Side-chain changes in a minibinder against a flavin reductase like domain-containing protein

The starting design was a 63-residue minibinder that laid a strand, a loop and a helix against a flavin reductase like domain-containing protein from the Terrabacteria group. All structures and binding outcomes here were computed, not measured.

Target sequence: MKLHPVDPKELTPGLLQAFGTKNALLTAGDWEHCNTMTIGWCQAGRLWNLPVCTVYVRPERYTYQFMEDQDYFTVSVLPEGEKKTMALCGSRSGRDMDKIKECGLTVRYGAGGAPFFEEAEAVLVCRKLYVQDMAPECVVAGQEKILPYYGEKGGWHRIYTGEIAEAYSAD

Starting binder: GEQILTVDELVDFMDEQDVMIDDFTNDYTLLLKPISMDPDGPRYLVESFEDEDGKIRFLVRRL

Predicted complex (target, then binder):
Amino acid sequence: MKLHPVDPKELTPGLLQAFGTKNALLTAGDWEHCNTMTIGWCQAGRLWNLPVCTVYVRPERYTYQFMEDQDYFTVSVLPEGEKKTMALCGSRSGRDMDKIKECGLTVRYGAGGAPFFEEAEAVLVCRKLYVQDMAPECVVAGQEKILPYYGEKGGWHRIYTGEIAEAYSAD
Amino acid sequence: GEQILTVDELVDFMDEQDVMIDDFTNDYTLLLKPISMDPDGPRYLVESFEDEDGKIRFLVRRL
Repeated sequence: MKLHPVDPKELTPGLLQAFGTKNALLTAGDWEHCNTMTIGWCQAGRLWNLPVCTVYVRPERYTYQFMEDQDYFTVSVLPEGEKKTMALCGSRSGRDMDKIKECGLTVRYGAGGAPFFEEAEAVLVCRKLYVQDMAPECVVAGQEKILPYYGEKGGWHRIYTGEIAEAYSAD
Repeated sequence: GEQILTVDELVDFMDEQDVMIDDFTNDYTLLLKPISMDPDGPRYLVESFEDEDGKIRFLVRRL
């Protein structure tokens, strides 16, 4: 597959469906050092009259420091056949191994020098706009579904919302 | 029960169970959920580790 630019304001419902049934790679960094991790949670839509993408990162993740240090992050949705890549990038730490090299991913650079992957079927290049920690006191209902994600299993996610500055699609 | 899988076996397991990666509790532990989003469908906890030979393995336990 080969990527071509698309207007972020014209992203289709197919992307929303992908976030519900597929994993993606969240990537941040620059040409010198970048890191990627598998994500299962992502939203894209409209906020502040901008096309935006929201992702969630626990402070325990190696990628957290890259998300904090960089102005841009990317979301790369890989084709259905890349489940091994998703498993490795989701269950190994970039502090322990070079996941990009191990998975044979080819890095490209978009706005702000943000890294993303040629192998993707869809890419969002996001300029970080807003950051906020999820807080237990903000849970107003659904505790039986929400709270089991936290505590001994790990810390509350930091919410990152970015403007989709560039988008790419394969076919 | 619990089972220990290679990465290729974990991919096969996810395909067989029709599950996907949900979220990660840290860099070594992840949750699997039904692709269908069935609230009664199977969910799993997966812990990665290195065996005595330094090979990555995945301990999978149904929740």

The binder's second strand ran through the site, with I21, D22 and F24 making backbone hydrogen bonds to target N23, W41 and R58, and binder D23 forming a salt bridge with that same arginine. In the following loop, D27 paired with target R61 and R95. From the binder's first helix, V7, D8, V11 and D15 met the target helix bearing K83, K84 and L88, while later strands faced target S91, R92 and Y149. Each mutant was compared with the incumbent, meaning the best design up to that point. All mutations were in the binder.

1. Y28T rendered the binder no more or less sticky toward the target in the prediction. The loop tyrosine had rested on target S93 and hydrogen-bonded to target D96, whereas threonine only grazed target S91. Binder D27 also lost its links to target R92, S93 and R95. These contacts appeared dispensable, and the starting design stayed the incumbent.

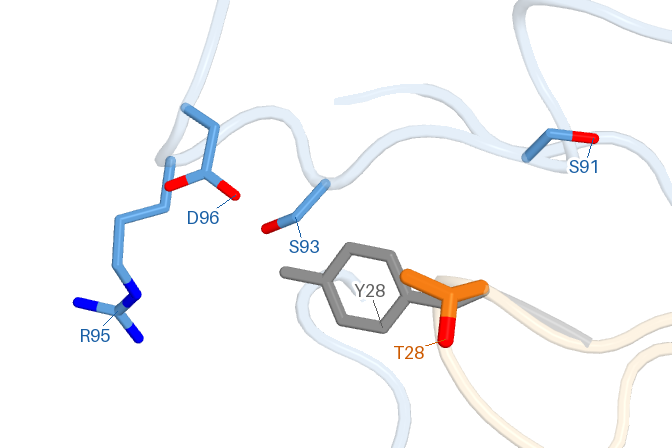
Y28T near target S91, S93, R95 and D96, with the old side chain gray, the new one orange and target residues blue. Each close-up shows one of several predicted models, with close polar atoms joined by dashes; some don't hold up in repeat predictions, and the text doesn't count them.

2. When D22F/L31M was introduced into the incumbent, predicted binding was weakened. Phenylalanine still lay against target Y149 but gave up the aspartate's hydrogen bonds to target W41 and Y149. On the third strand, methionine did not keep the leucine's contact with target Y149. Losing the hydrogen bonds was a plausible cause, though either mutation could have contributed, and neither was kept.

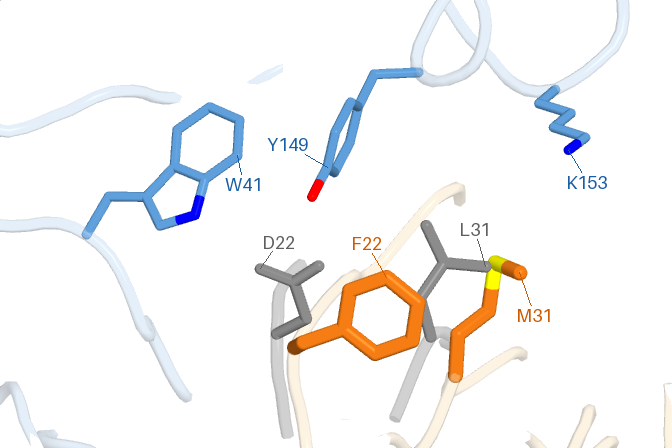
D22F/L31M with target W41, Y149 and K153.

3. Checked in silico, D22W/L30S looked like a binder downgrade and was dropped. The mutant could not be placed reliably, so its contacts were unknown. Binder L30, on the third strand, had only brushed target S91. That made the bulky replacement of the hydrogen-bonded D22 the likelier culprit, although it was not tested alone.

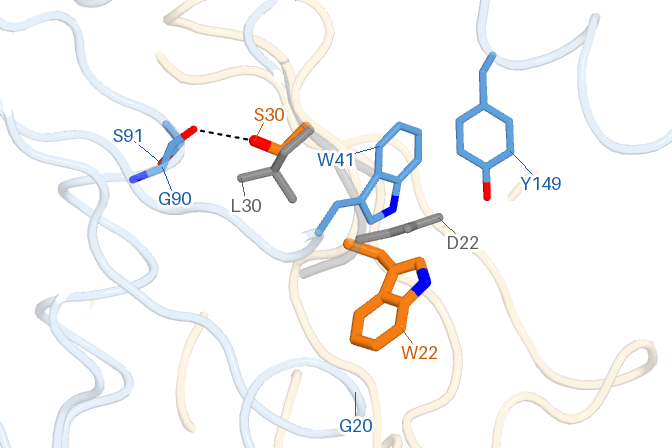
D22W/L30S with target W41, G90, S91 and Y149.

4. With R43L, the modelled hold of the binder on the target tightened. The loop arginine had hydrogen-bonded to target Y149, while leucine made no lasting contact. Binder K33 took over the bond to that tyrosine, and binder D27 lost hydrogen bonds to target R92 and S93. These shifts did not readily explain the gain. The mutant became the incumbent.

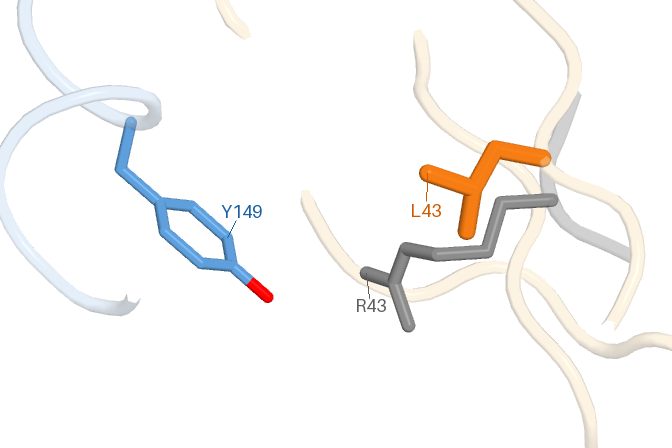
R43L beside target Y149.

5. If you made T25L in this binder, predicted binding went down sharply. In the incumbent, this second-strand threonine had only light contact with target R58 and E60, and the leucine mutant had no dependable placement. A larger, greasy side chain may have fitted poorly among those charges, but such light contacts did not account for the size of the loss. T25 stayed.

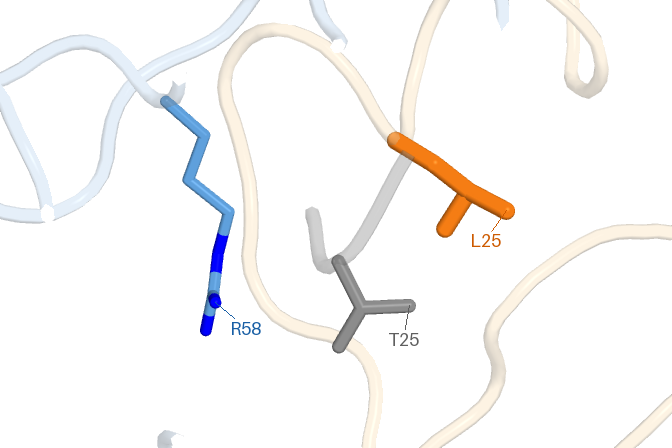
T25L laid onto the earlier design's pose, beside target R58.

6. D27W made the binder less sticky toward the target, as computed. The loop aspartate had formed a salt bridge with target R61 and a hydrogen bond to the backbone of target Y62. Tryptophan lost both and leaned on target S93 and R95 instead. This arginine-rich patch seemed to prefer a small anion to a broad ring, and D27 was retained.

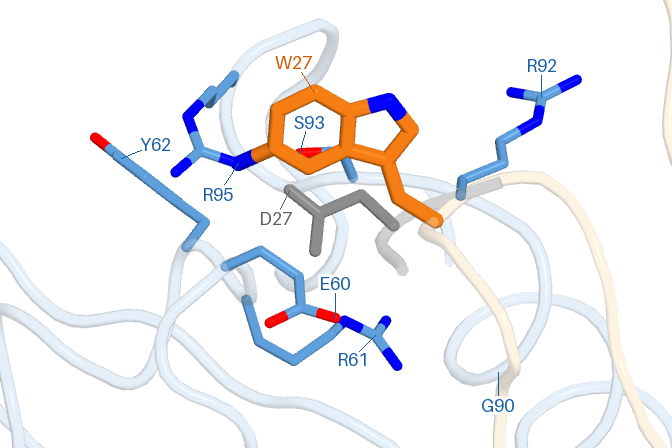
D27W among target R61, Y62, S93 and R95.

7. Introducing I21V/N26Y into the incumbent weakened modelled binding. Both positions lay on the second strand. Valine kept the backbone bond to target N23 and the contact with target T38 but, being a carbon shorter, no longer reached target M86. Tyrosine settled against target E60 and K153, where asparagine had skimmed target E60 and R61. The lost hydrophobic contact may have mattered, but the two effects could not be separated, and the pair was discarded.

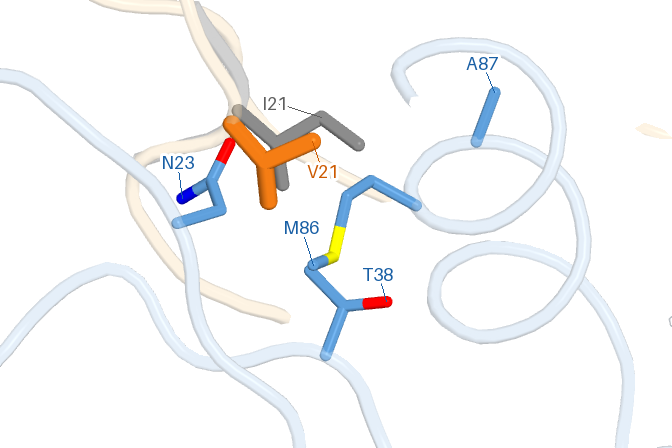
I21V with target N23, T38, M86 and A87.

8. In silico, D8E/D22P looked like a major downgrade, with no trustworthy bound structure, and was rejected. In the helix, D8 had formed a salt bridge with target K84, and glutamate preserved that charge. Proline has neither a carboxylate nor a backbone NH, so it probably disrupted the strand's bonding to target W41 and Y149, though a cost from D8E could not be excluded.

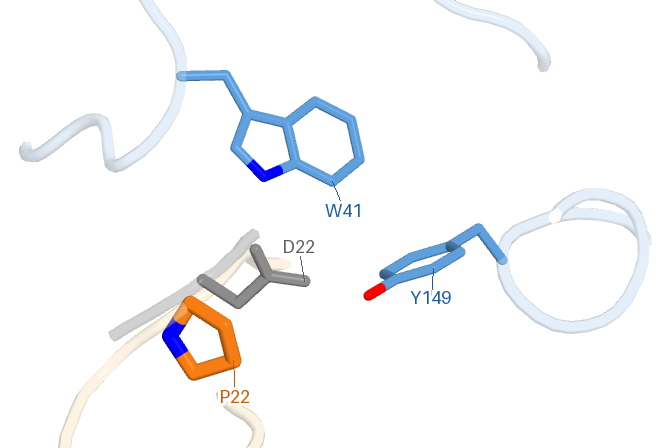
D22P beside target W41 and Y149.

9. With D8N/D22N, the binder's predicted hold loosened greatly, and the incumbent stood. No reliable complex emerged. Asparagine is close to aspartate in shape but is neutral and swaps an acceptor oxygen for a donor group. That suggested a need for the carboxylate facing target K84, the one facing target W41 and Y149, or both.

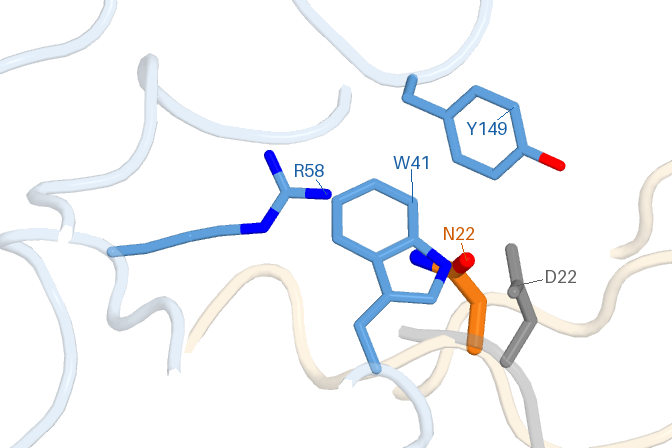
D22N with target W41, R58 and Y149.

10. If you made F24T, computed binding went up. The second-strand phenylalanine had lain against target T38 and R61. Threonine kept the backbone bond to target R58, hydrogen-bonded to target R61 and fitted against target G90. Binder D27 also regained its bonds to target R92 and S93. A small polar residue seemed to suit the arginine and let the neighbouring loop settle. F24T joined R43L in the incumbent.

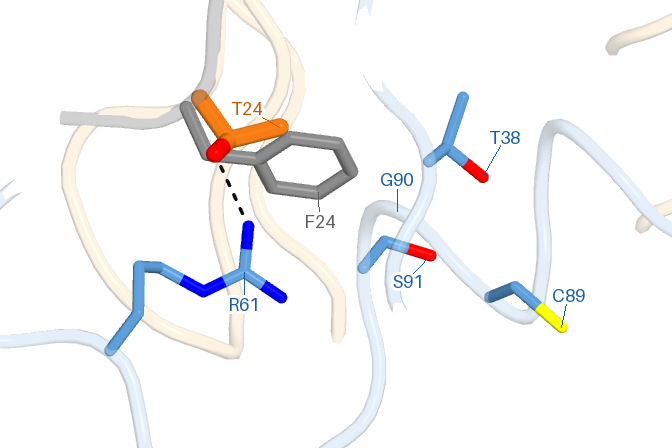
F24T with target T38, R61 and G90.

11. T25I/L30F left the binder about as sticky as before in the prediction and was not carried forward. Isoleucine rested on target K153 as threonine had, and phenylalanine covered target G90 and S91 as leucine had. Set beside T25L, this hinted that binder position 25 preferred a beta-branched residue, as strands often do, over any particular polarity. However, the background differed and a second mutation was present.

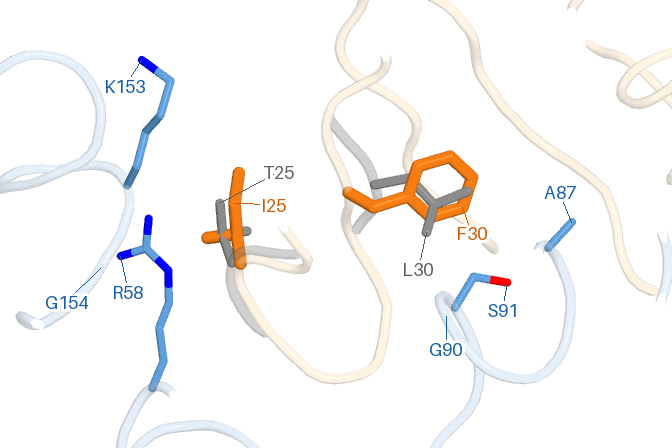
T25I/L30F with target R58, G90, S91 and K153.

12. When V7L/D22S went into the incumbent, binding was predicted to weaken. In the helix, leucine kept the valine's contact with target K84 but lost target L88. Serine preserved the backbone bond to target W41 and a hydrogen bond to target Y149, yet lost the side-chain bond to the tryptophan and the packing against the tyrosine. It seemed only a partial substitute for aspartate, though V7L may have shared the blame. Both were dropped.

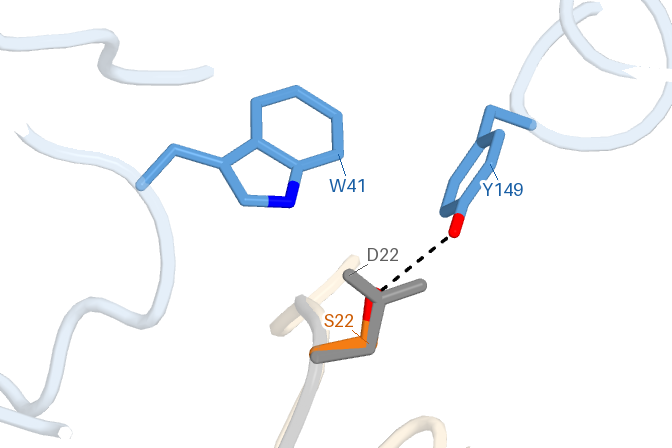
D22S beside target W41 and Y149.

13. Checked computationally, E50R looked like a wash. The fourth-strand glutamate had formed a salt bridge with target R92, and arginine put a like charge there instead. The contacts did not explain this tolerance, although long surface side chains can often bend away into solvent. E50 stayed.

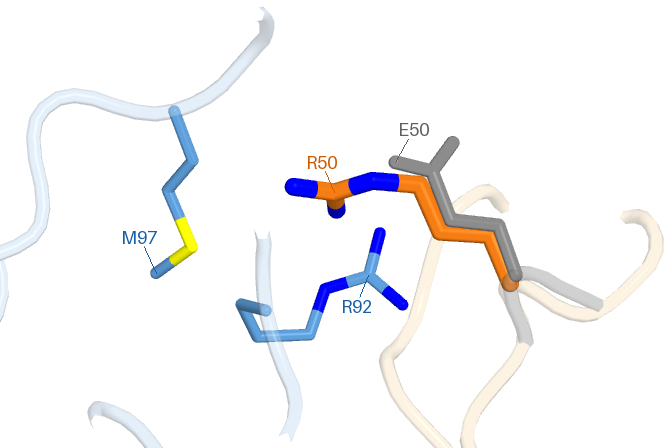
E50R near target R92 and M97.

14. With K33A/L43M, the computed hold on the target tightened. Neither the third-strand lysine nor the loop leucine had a persistent target contact in the incumbent. Alanine made none either, methionine just grazed target Y149, and binder I35 gained contact with target T21. The benefit may have been indirect and could not be assigned to either mutation. Both entered the incumbent.

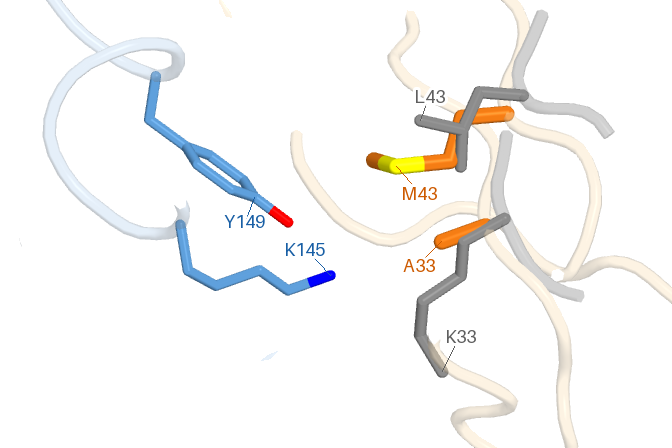
K33A/L43M with target K145 and Y149.

15. If you made F58L in this binder, predicted binding fell steeply. The fifth-strand phenylalanine had only skimmed target L88 and S91, and the mutant could not be positioned with confidence. Direct contacts explained little, so the ring may instead have supported the binder's own packing beside that target helix. F58 was kept.

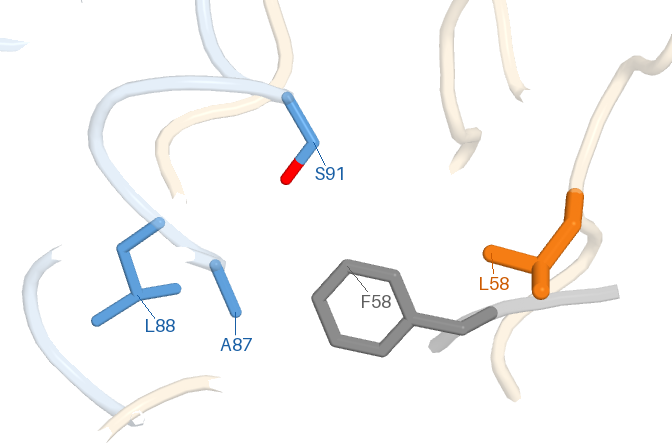
F58L laid onto the earlier design's pose, with target A87, L88 and S91.

16. M20Q rendered the modelled binder neither more nor less sticky. The second-strand methionine had lain across target T21 and K22. Glutamine instead hydrogen-bonded to the backbone of target T21, and binder I35 lost contact with that residue. The new bond seemed roughly to offset the lost packing, and the incumbent was unchanged.

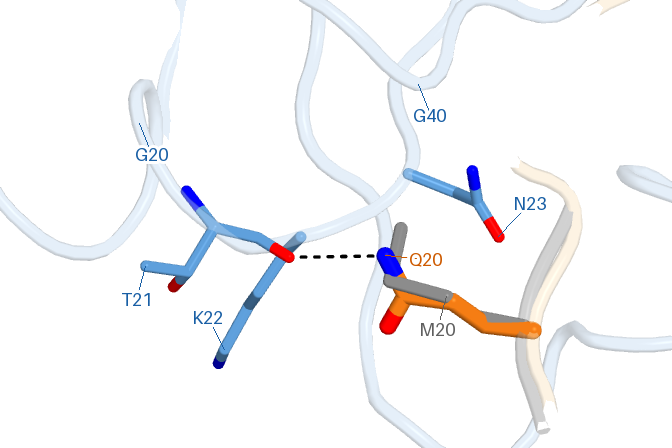
M20Q with target T21, K22 and N23.

The best design overall was mutant 14, which carried F24T/K33A/R43M relative to the start. It was predicted to bind far better than the starting design, with a confidently modelled interface.

Final binder: GEQILTVDELVDFMDEQDVMIDDTTNDYTLLLAPISMDPDGPMYLVESFEDEDGKIRFLVRRL

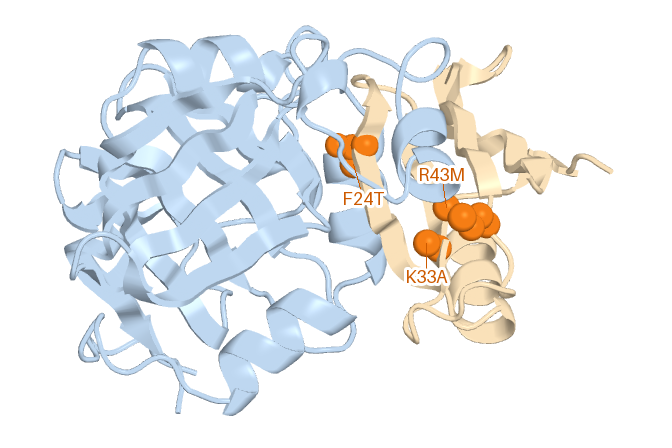
The whole final complex, with the target pale blue, the binder pale orange and the side chains that differ from the start as orange spheres.

Against this target, the predictions favored a backbone-bonded strand and adjoining loop carrying compact polar side chains. That meant aspartate at binder position 22 for target W41 and Y149, threonine at 24 for target R61, and aspartate at 27 for target R61, Y62 and R95. Every mutant that replaced D22 fared worse, although each carried a second mutation. The favored design also kept isoleucine at 21 against target T38 and M86, a beta-branched residue at 25, phenylalanine at 58, and V7 and D8 facing target K84. Binder D15 and D23 paired with target K83 and R58 but were never varied.

At the margins, the predictions preferred leucine over arginine at binder position 43, and then methionine there together with alanine at 33. They tolerated the single changes tried at 20, 28 and 50. The changes they argued against were removing the carboxylate at 22 or 27, a bulky ring at 24, and leucine at 25 or 58.